# Designing a minibinder for a DUF2147 protein

The target is a bacterial DUF2147 domain-containing protein.

Target sequence: MIKNVLTLTLTLSAGLLSLAAHAQMSPVGLWRSIDDATQQPKAEIRITPKAGGGLSGVVERSLATTPSPEPNCTLCTDDRKGQPKIGMEIIRGGQQSDGKAVWEGGKILDPENGKNYSLRLTPIDGGKKLEVRGFIGAPLLGRTQTWIRVQ

Starting binder sequence: MKEFKSLDEETFEKVFDWFKEFMKLAEKEGLNPEEYLKDDLEFFKSILEEKDDDYNEDDFEEFVKNVFSD

Here is the predicted structure of the unmutated complex.
Amino acid sequence: MIKNVLTLTLTLSAGLLSLAAHAQMSPVGLWRSIDDATQQPKAEIRITPKAGGGLSGVVERSLATTPSPEPNCTLCTDDRKGQPKIGMEIIRGGQQSDGKAVWEGGKILDPENGKNYSLRLTPIDGGKKLEVRGFIGAPLLGRTQTWIRVQ
Amino acid sequence: MKEFKSLDEETFEKVFDWFKEFMKLAEKEGLNPEEYLKDDLEFFKSILEEKDDDYNEDDFEEFVKNVFSD
Repeated sequence: MIKNVLTLTLTLSAGLLSLAAHAQMSPVGLWRSIDDATQQPKAEIRITPKAGGGLSGVVERSLATTPSPEPNCTLCTDDRKGQPKIGMEIIRGGQQSDGKAVWEGGKILDPENGKNYSLRLTPIDGGKKLEVRGFIGAPLLGRTQTWIRVQ
Repeated sequence: MKEFKSLDEETFEKVFDWFKEFMKLAEKEGLNPEEYLKDDLEFFKSILEEKDDDYNEDDFEEFVKNVFSD
């Protein structure tokens, strides 16, 4: 009698884990970026879905070992001008391409230079990593970083 | 303005418009536009040097001049 209740509980737990695994092929989550020059963790960025579609990515904290000499985005030109870099929404928009694990049409801001780049996001390695490609004009003229999933 | 043979017309226009936008941004913010765009122009130049069999430095210099002209 008691054993039937335990079996049902285990089945439900397995089902929930399976759903969480499928959600991992998404840009949504907490990500760690790596500074290419220093090979050190740079920041943690939280990507969430927005109401009405698209993505929002916020710098949750800095992981740099040396504090930034300029904590505010003085080179930003929109609503983010002069705002703190920590807590800033740096990713805006983006839609999943039809039937693909690729998100396109968004923008990524570099708070160090105030420039907005076109953005392509591609979850890879079973969702453990995110290819973050910022580009000018067309994807050919871009830079790709790989972010590591934290959550 | 002379297009680069490795870029189709649409790609060239998007790249030119991107540089033009940020040139105007630099002026608006009182920054030196050439210093502000230096790394991006060098990156674009490196792409052309790798991919454009007919790359000509005079054509790149003309592109840069047009970015900074009104």

All structures and binding outcomes here are computed rather than measured, and may be mistaken.

## Trial 1: leucine in place of Glu29, aspartate in place of Phe43

Are these binder substitutions likely to strengthen binding?

Result: No, they probably weaken it greatly. In the starting design, Glu29 forms a salt bridge with target Lys81, and Phe43 rests on target Leu141, Gly142 and Arg143. The variant cannot be placed reliably. Losing either the charge or the ring could be responsible, and the starting sequence remains the working design.

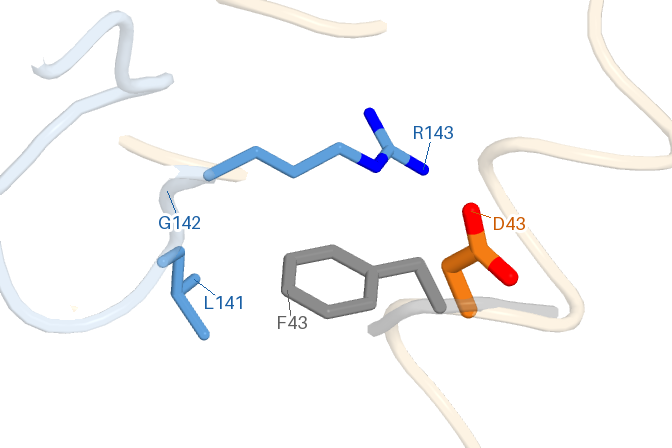
Aspartate in place of Phe43, overlaid on the earlier pose, with the old side chain gray, the new one orange and target Leu141, Gly142 and Arg143 blue. Only one of the repeated predictions is pictured each time, with dashes for its possible hydrogen bonds; a bond that most other predictions lack is treated as absent in the text.

## Trial 2: isoleucine in place of Lys14, glutamine in place of Phe22, phenylalanine in place of Leu37, serine in place of Phe43

Does this set sacrifice binding strength?

Result: Yes, predicted strength falls sharply. Lys14 normally meets target Gly137, Phe22 meets target Lys115, and Leu37 only grazes that lysine. No dependable complex emerges. Serine may be too small to replace the Phe43 ring, but no substitution is isolated.

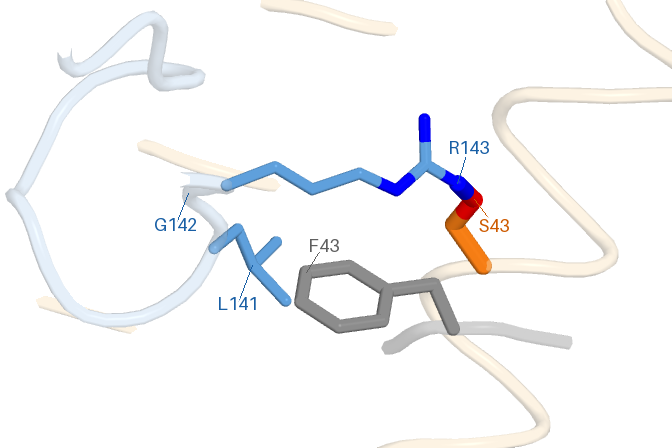
Serine in place of Phe43, beside target Leu141, Gly142 and Arg143.

## Trial 3: isoleucine in place of Lys14, phenylalanine in place of Tyr36

Is this variant likely to gain or lose affinity?

Result: It is likely to lose a great deal. In the working design, Lys14 touches target Gly137, while Tyr36 lies against target Lys115 and hydrogen-bonds to the backbone of target Asn113. The variant's position is uncertain, so contacts cannot show which change matters.

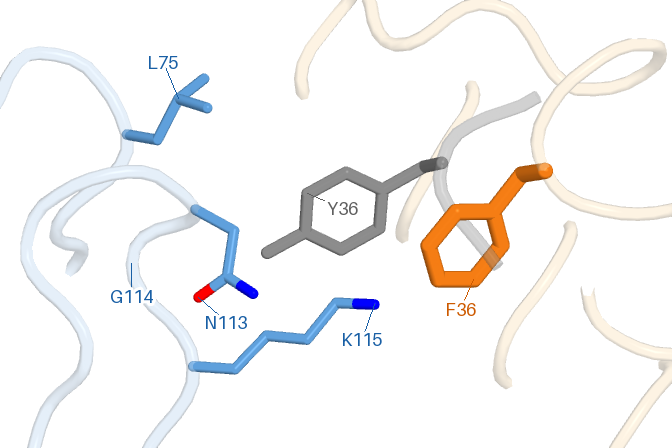
Phenylalanine in place of Tyr36, overlaid near target Asn113 and Lys115.

## Trial 4: tyrosine in place of Trp18

Is tyrosine here likely to strengthen binding?

Result: No, it probably weakens it. Trp18, on the first helix, spans target Lys115, Tyr117 and Ile136. Tyrosine keeps only the isoleucine contact, suggesting that a single ring is too small to cover this surface.

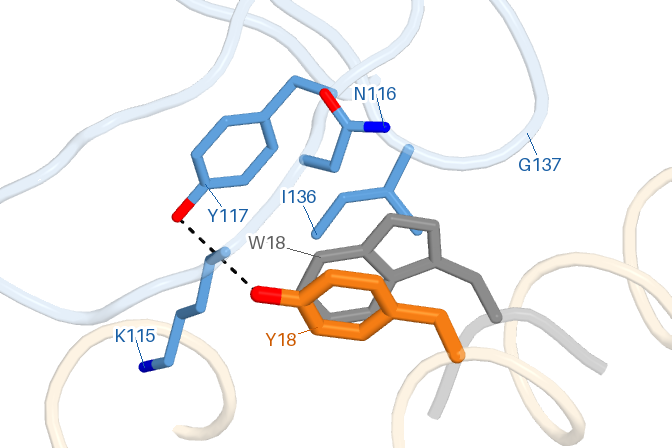
Tyrosine in place of Trp18, near target Lys115, Tyr117 and Ile136.

## Trial 5: glutamate in place of Asp52

Does this substitution sacrifice binding strength?

Result: No, predicted strength improves, and Glu52 joins the working design. Neither acidic side chain makes lasting target contact from this loop. Binder Thr11 gains packing against target Ala138, but the contacts do not explain how the substitution brings that about.

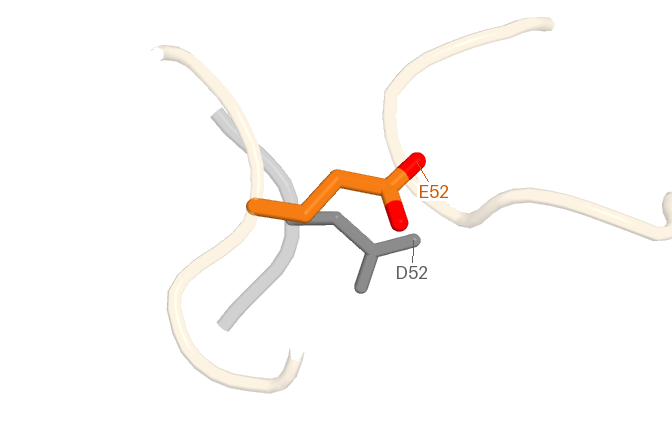
Glutamate in place of Asp52, with no target residue near enough to draw.

## Trial 6: alanine in place of Val15

Is affinity likely to rise or fall with alanine?

Result: It is likely to fall steeply. Val15, on the first helix, nestles against target Ile136 and Leu141, whereas the alanine variant has no reliable placement. Valine's branched side chain probably fills space between these hydrophobic residues that a lone methyl group cannot.

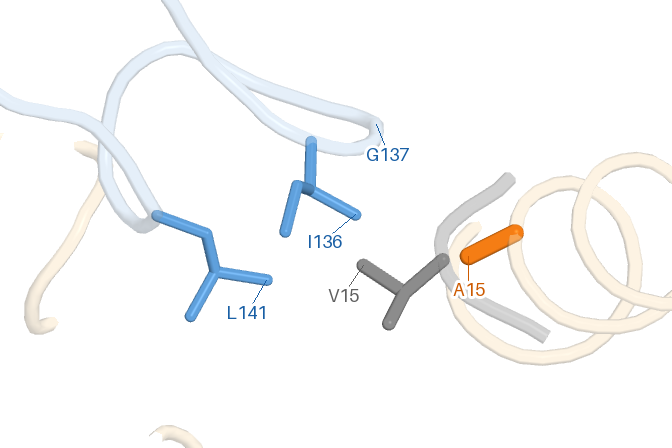
Alanine in place of Val15, overlaid near target Ile136 and Leu141.

## Trial 7: tyrosine in place of Leu25, tryptophan in place of Tyr36

Are these larger side chains likely to strengthen binding?

Result: No, they probably weaken it severely. Leu25 sits against target Thr77, and Tyr36 against target Lys115. The variant yields no trustworthy arrangement, perhaps because one or both sites become crowded.

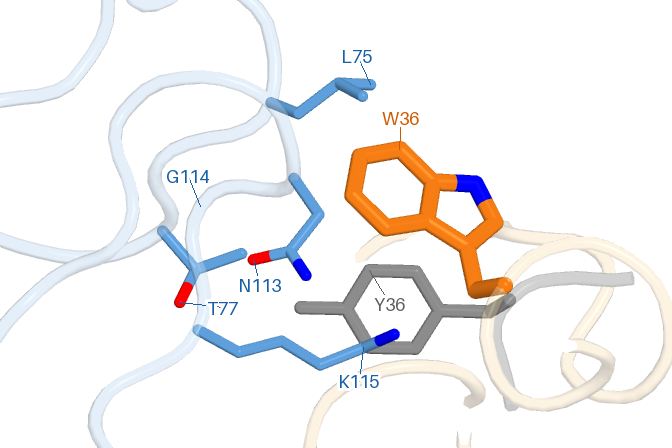
Tryptophan in place of Tyr36, overlaid near target Thr77 and Lys115.

## Trial 8: valine in place of Thr11, tryptophan in place of Asp40

Does this pair cost binding strength?

Result: Yes, the predicted cost is large. Thr11 touches target Ala138, while Asp40, on the second helix, forms a salt bridge with target Lys115 and a hydrogen bond with target Tyr117. The variant's binding mode is unresolved. Bulky, uncharged tryptophan is a plausible cause, though valine may contribute.

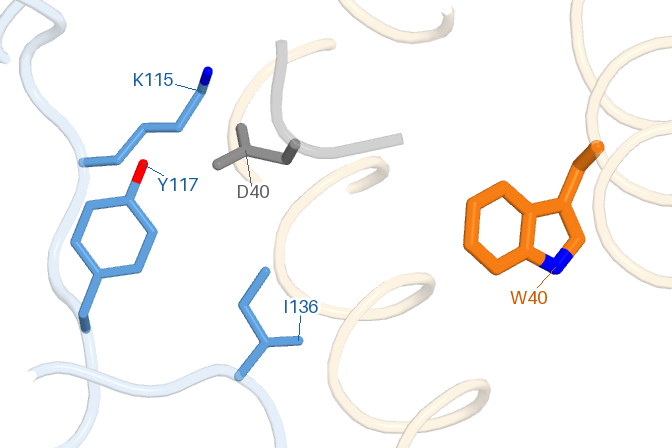
Tryptophan in place of Asp40, overlaid near target Lys115, Tyr117 and Ile136.

## Trial 9: methionine in place of Trp18, glutamine in place of Phe22, tyrosine in place of Phe43, tryptophan in place of Ile47

Is this combination likely to gain or lose affinity?

Result: A large loss is likely. Met18 still reaches target Ile136 but lacks tryptophan's contacts with target Lys115 and Tyr117 and its hydrogen bond to the target Asn116 backbone. Gln22 only skims the target, and binder Thr11 leaves target Ala138. Tyr43 adds a hydrogen bond to the target Gly142 backbone, and Trp47 retains contact with target Leu140 and Leu141, apparently without compensating.

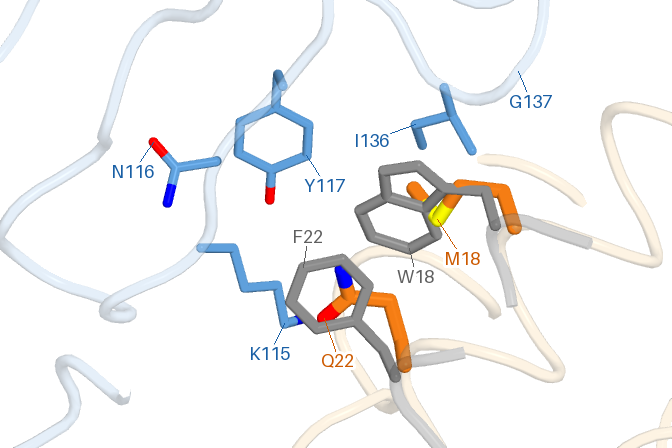
Methionine in place of Trp18 and glutamine in place of Phe22, near target Lys115, Tyr117 and Ile136.

## Trial 10: threonine in place of Lys14, phenylalanine in place of Asp40, tyrosine in place of Phe43, valine in place of Phe44

Is this set likely to tighten binding?

Result: No, binding is probably far weaker, and the complex cannot be modelled with confidence. Phe40 cannot reproduce aspartate's salt bridge with target Lys115, and Val44 offers less surface where phenylalanine meets target Leu141. Either could matter, as could the other substitutions.

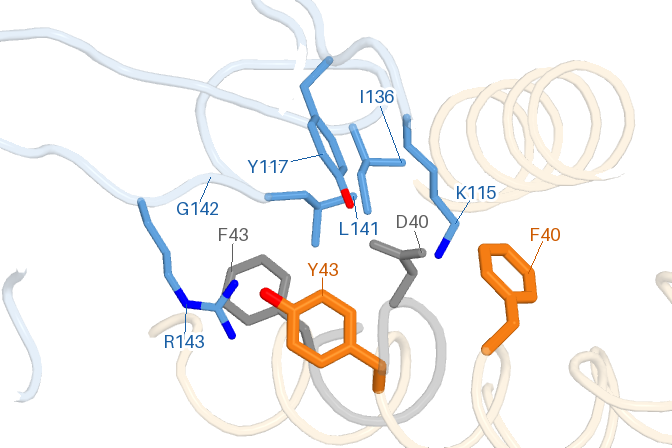
Tyrosine in place of Phe43 and phenylalanine in place of Asp40, overlaid near target Lys115, Tyr117 and Leu141.

## Trial 11: tyrosine in place of Leu7, serine in place of Val15

Do these substitutions sacrifice binding strength?

Result: Yes, a major loss is predicted, with no reliable placement. Leu7, in a loop, only brushes target Leu140 and Leu141. Small, polar Ser15 seems poorly suited to target Ile136 and Leu141, echoing the alanine result, although its effect is not separated from Tyr7's.

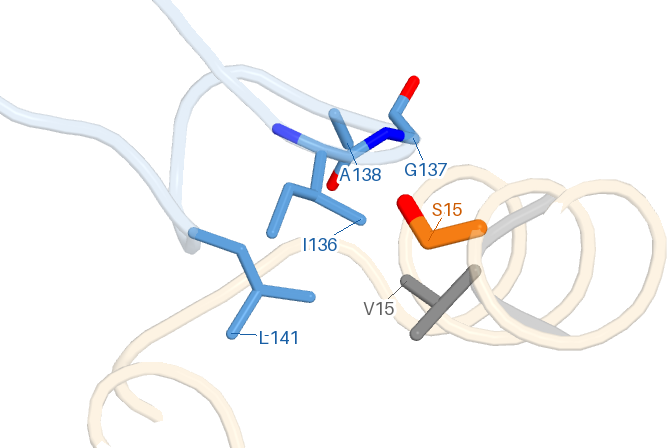
Serine in place of Val15, overlaid near target Ile136 and Leu141.

## Trial 12: glutamine in place of Phe22, phenylalanine in place of Tyr36

Is this variant predicted to gain or lose affinity?

Result: It is predicted to gain affinity, and both substitutions enter the working design. Phe36 keeps the packing and backbone hydrogen bond with target Lys115 and adds contact with target Thr77. Gln22 merely grazes target Lys115 and Asn116. Binder Glu29 gains a backbone hydrogen bond with target Lys81, while binder Ile47 loosens from target Leu141.

Neither substitution earns the credit alone. Both appear in earlier losing sets, so a poor combination need not rule out its members.

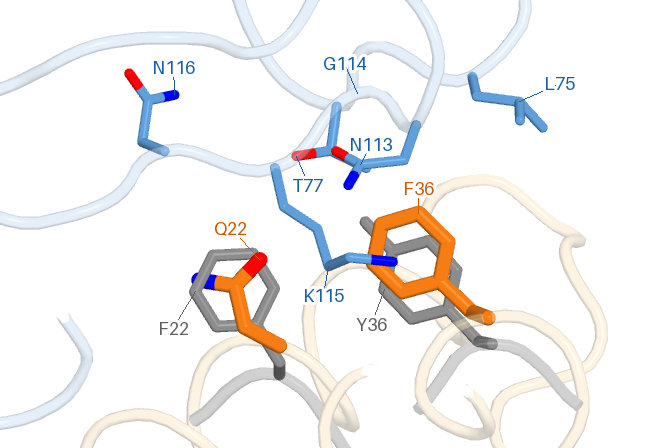
Phenylalanine in place of Tyr36 and glutamine in place of Phe22, near target Thr77, Lys115 and Asn116.

## Trial 13: threonine in place of Val15, valine in place of Phe19, asparagine in place of Leu25, lysine in place of Ile47

Are these changes likely to strengthen binding?

Result: No, they probably weaken it greatly. Binder positions 15 and 19 both lose contact with target Ile136, and binder Glu29 loses its backbone hydrogen bond with target Lys81. Asn25 still meets target Thr77, and Lys47 rests on target Leu141. Uncovering the target's isoleucine may explain much of the decline.

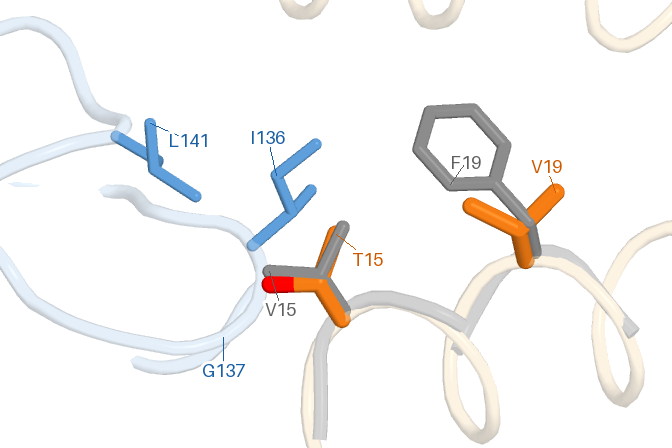
Threonine in place of Val15 and valine in place of Phe19, near target Ile136 and Leu141.

## Trial 14: leucine in place of Ser6, aspartate in place of Asn32, aspartate in place of Asn56, asparagine in place of Asp70

Do these loop substitutions sacrifice binding strength?

Result: No, predicted strength improves, and all four join the working design. Leu6 packs against target Leu140, whereas serine has no persistent contact. The others make no stable target contact before or after. The hydrophobic leucine pairing is the most visible explanation, but it is not tested alone.

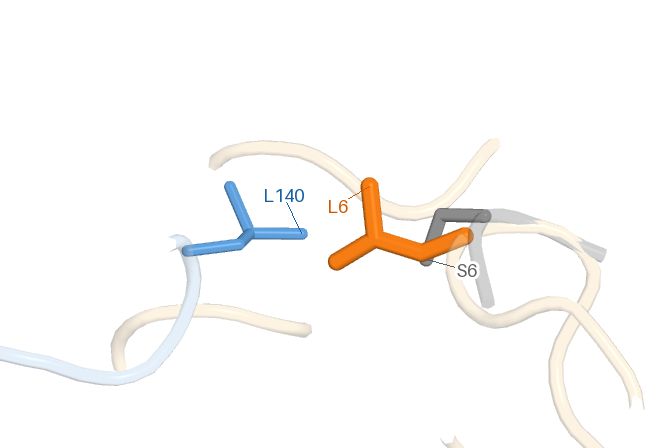
Leucine in place of Ser6, beside target Leu140.

## Trial 15: serine in place of Lys14, tyrosine in place of Trp18

Is this variant likely to gain or lose affinity?

Result: It is likely to lose affinity. Ser14 scarcely reaches target Gly137. Tyr18 holds target Tyr117 and Ile136 but gives up target Lys115 and the hydrogen bond to target Asn116. Although binder Asp40 gains contact with target Ile136, the outcome again suggests a preference for tryptophan.

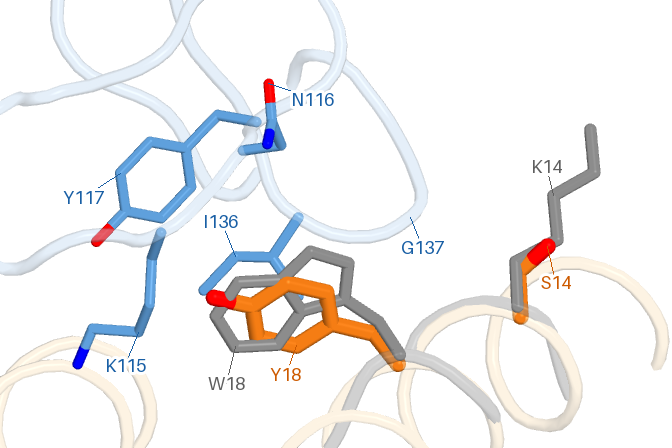
Tyrosine in place of Trp18 and serine in place of Lys14, near target Lys115, Tyr117, Ile136 and Gly137.

## Trial 16: methionine in place of Leu6, isoleucine in place of Phe36, glutamate in place of Leu37, glutamate in place of Phe44

Is this combination likely to improve binding?

Result: No, it probably weakens it drastically, leaving no credible bound arrangement. The working design sets Leu6 against target Leu140, Phe36 against target Thr77 and Lys115, and Phe44 against target Leu141. Losing the rings or placing charge beside a hydrophobic patch may be responsible.

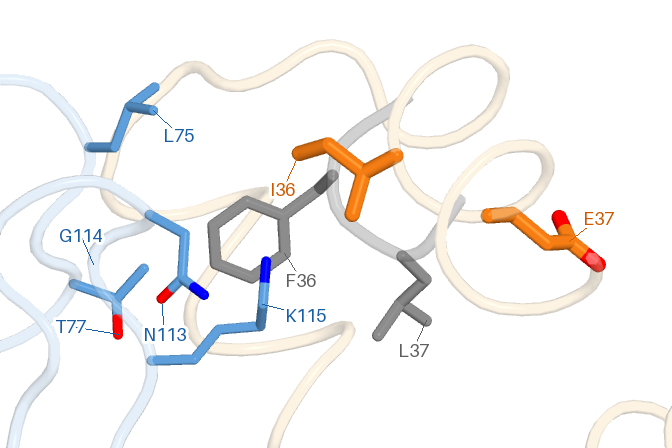
Isoleucine in place of Phe36 and glutamate in place of Leu37, overlaid near target Thr77 and Lys115.

## Trial 17: histidine in place of Phe36, tyrosine in place of Phe43

Does exchanging these rings sacrifice binding strength?

Result: No, predicted strength is roughly preserved, and the working design stays unchanged. His36 keeps its contacts with target Lys115 but loses target Thr77. Tyr43 stays on target Leu141, loses target Arg143 and hydrogen-bonds to the target Gly142 backbone. Binder Ile47 regains target Leu141, so gains and losses may balance.

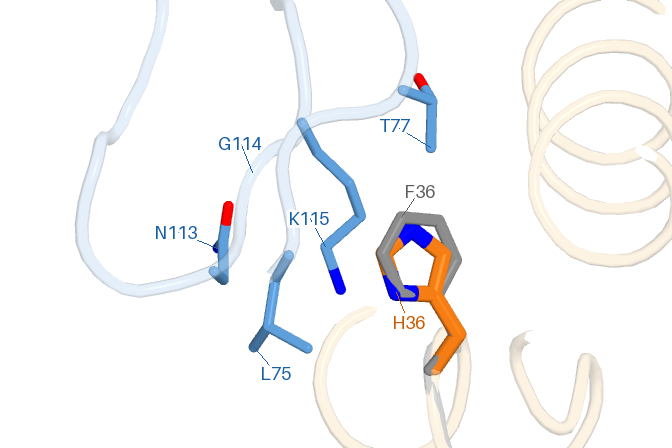
Histidine in place of Phe36, near target Thr77 and Lys115.

## The final design

The best design comes from trial 14 and carries Leu6, Gln22, Asp32, Phe36, Glu52, Asp56 and Asn70. It is predicted to bind far better than the starting design, with a confidently modelled interface.

Final sequence: MKEFKLLDEETFEKVFDWFKEQMKLAEKEGLDPEEFLKDDLEFFKSILEEKEDDYDEDDFEEFVKNVFSN

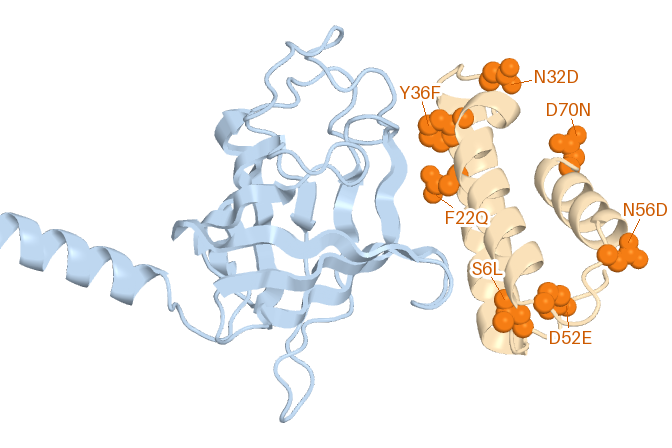
The final complex, with the target pale blue, the binder pale orange and side chains that differ from the start as orange spheres.

## What this target wants from a binder

The predictions favor hydrophobic cover over target Ile136 and Leu141. The clearest evidence is on the binder's first helix, where single substitutions support branched Val15 and broad Trp18, which also reaches target Lys115, Asn116 and Tyr117. Binder Phe19 and Phe44 complete the cover, and Leu6 extends it to target Leu140.

Combined substitutions give less certain support for an acidic residue at binder position 40, facing target Lys115, and at position 29, facing target Lys81. They also favor single aromatic rings at binder positions 36 and 43, where phenylalanine serves well and histidine and tyrosine, respectively, are tolerated together.

The predictions argue against shrinking Val15 or Trp18. More tentatively, they disfavor bulky aromatics in place of Asp40, small polar or acidic side chains facing target Leu141, and tryptophan or isoleucine at binder position 36.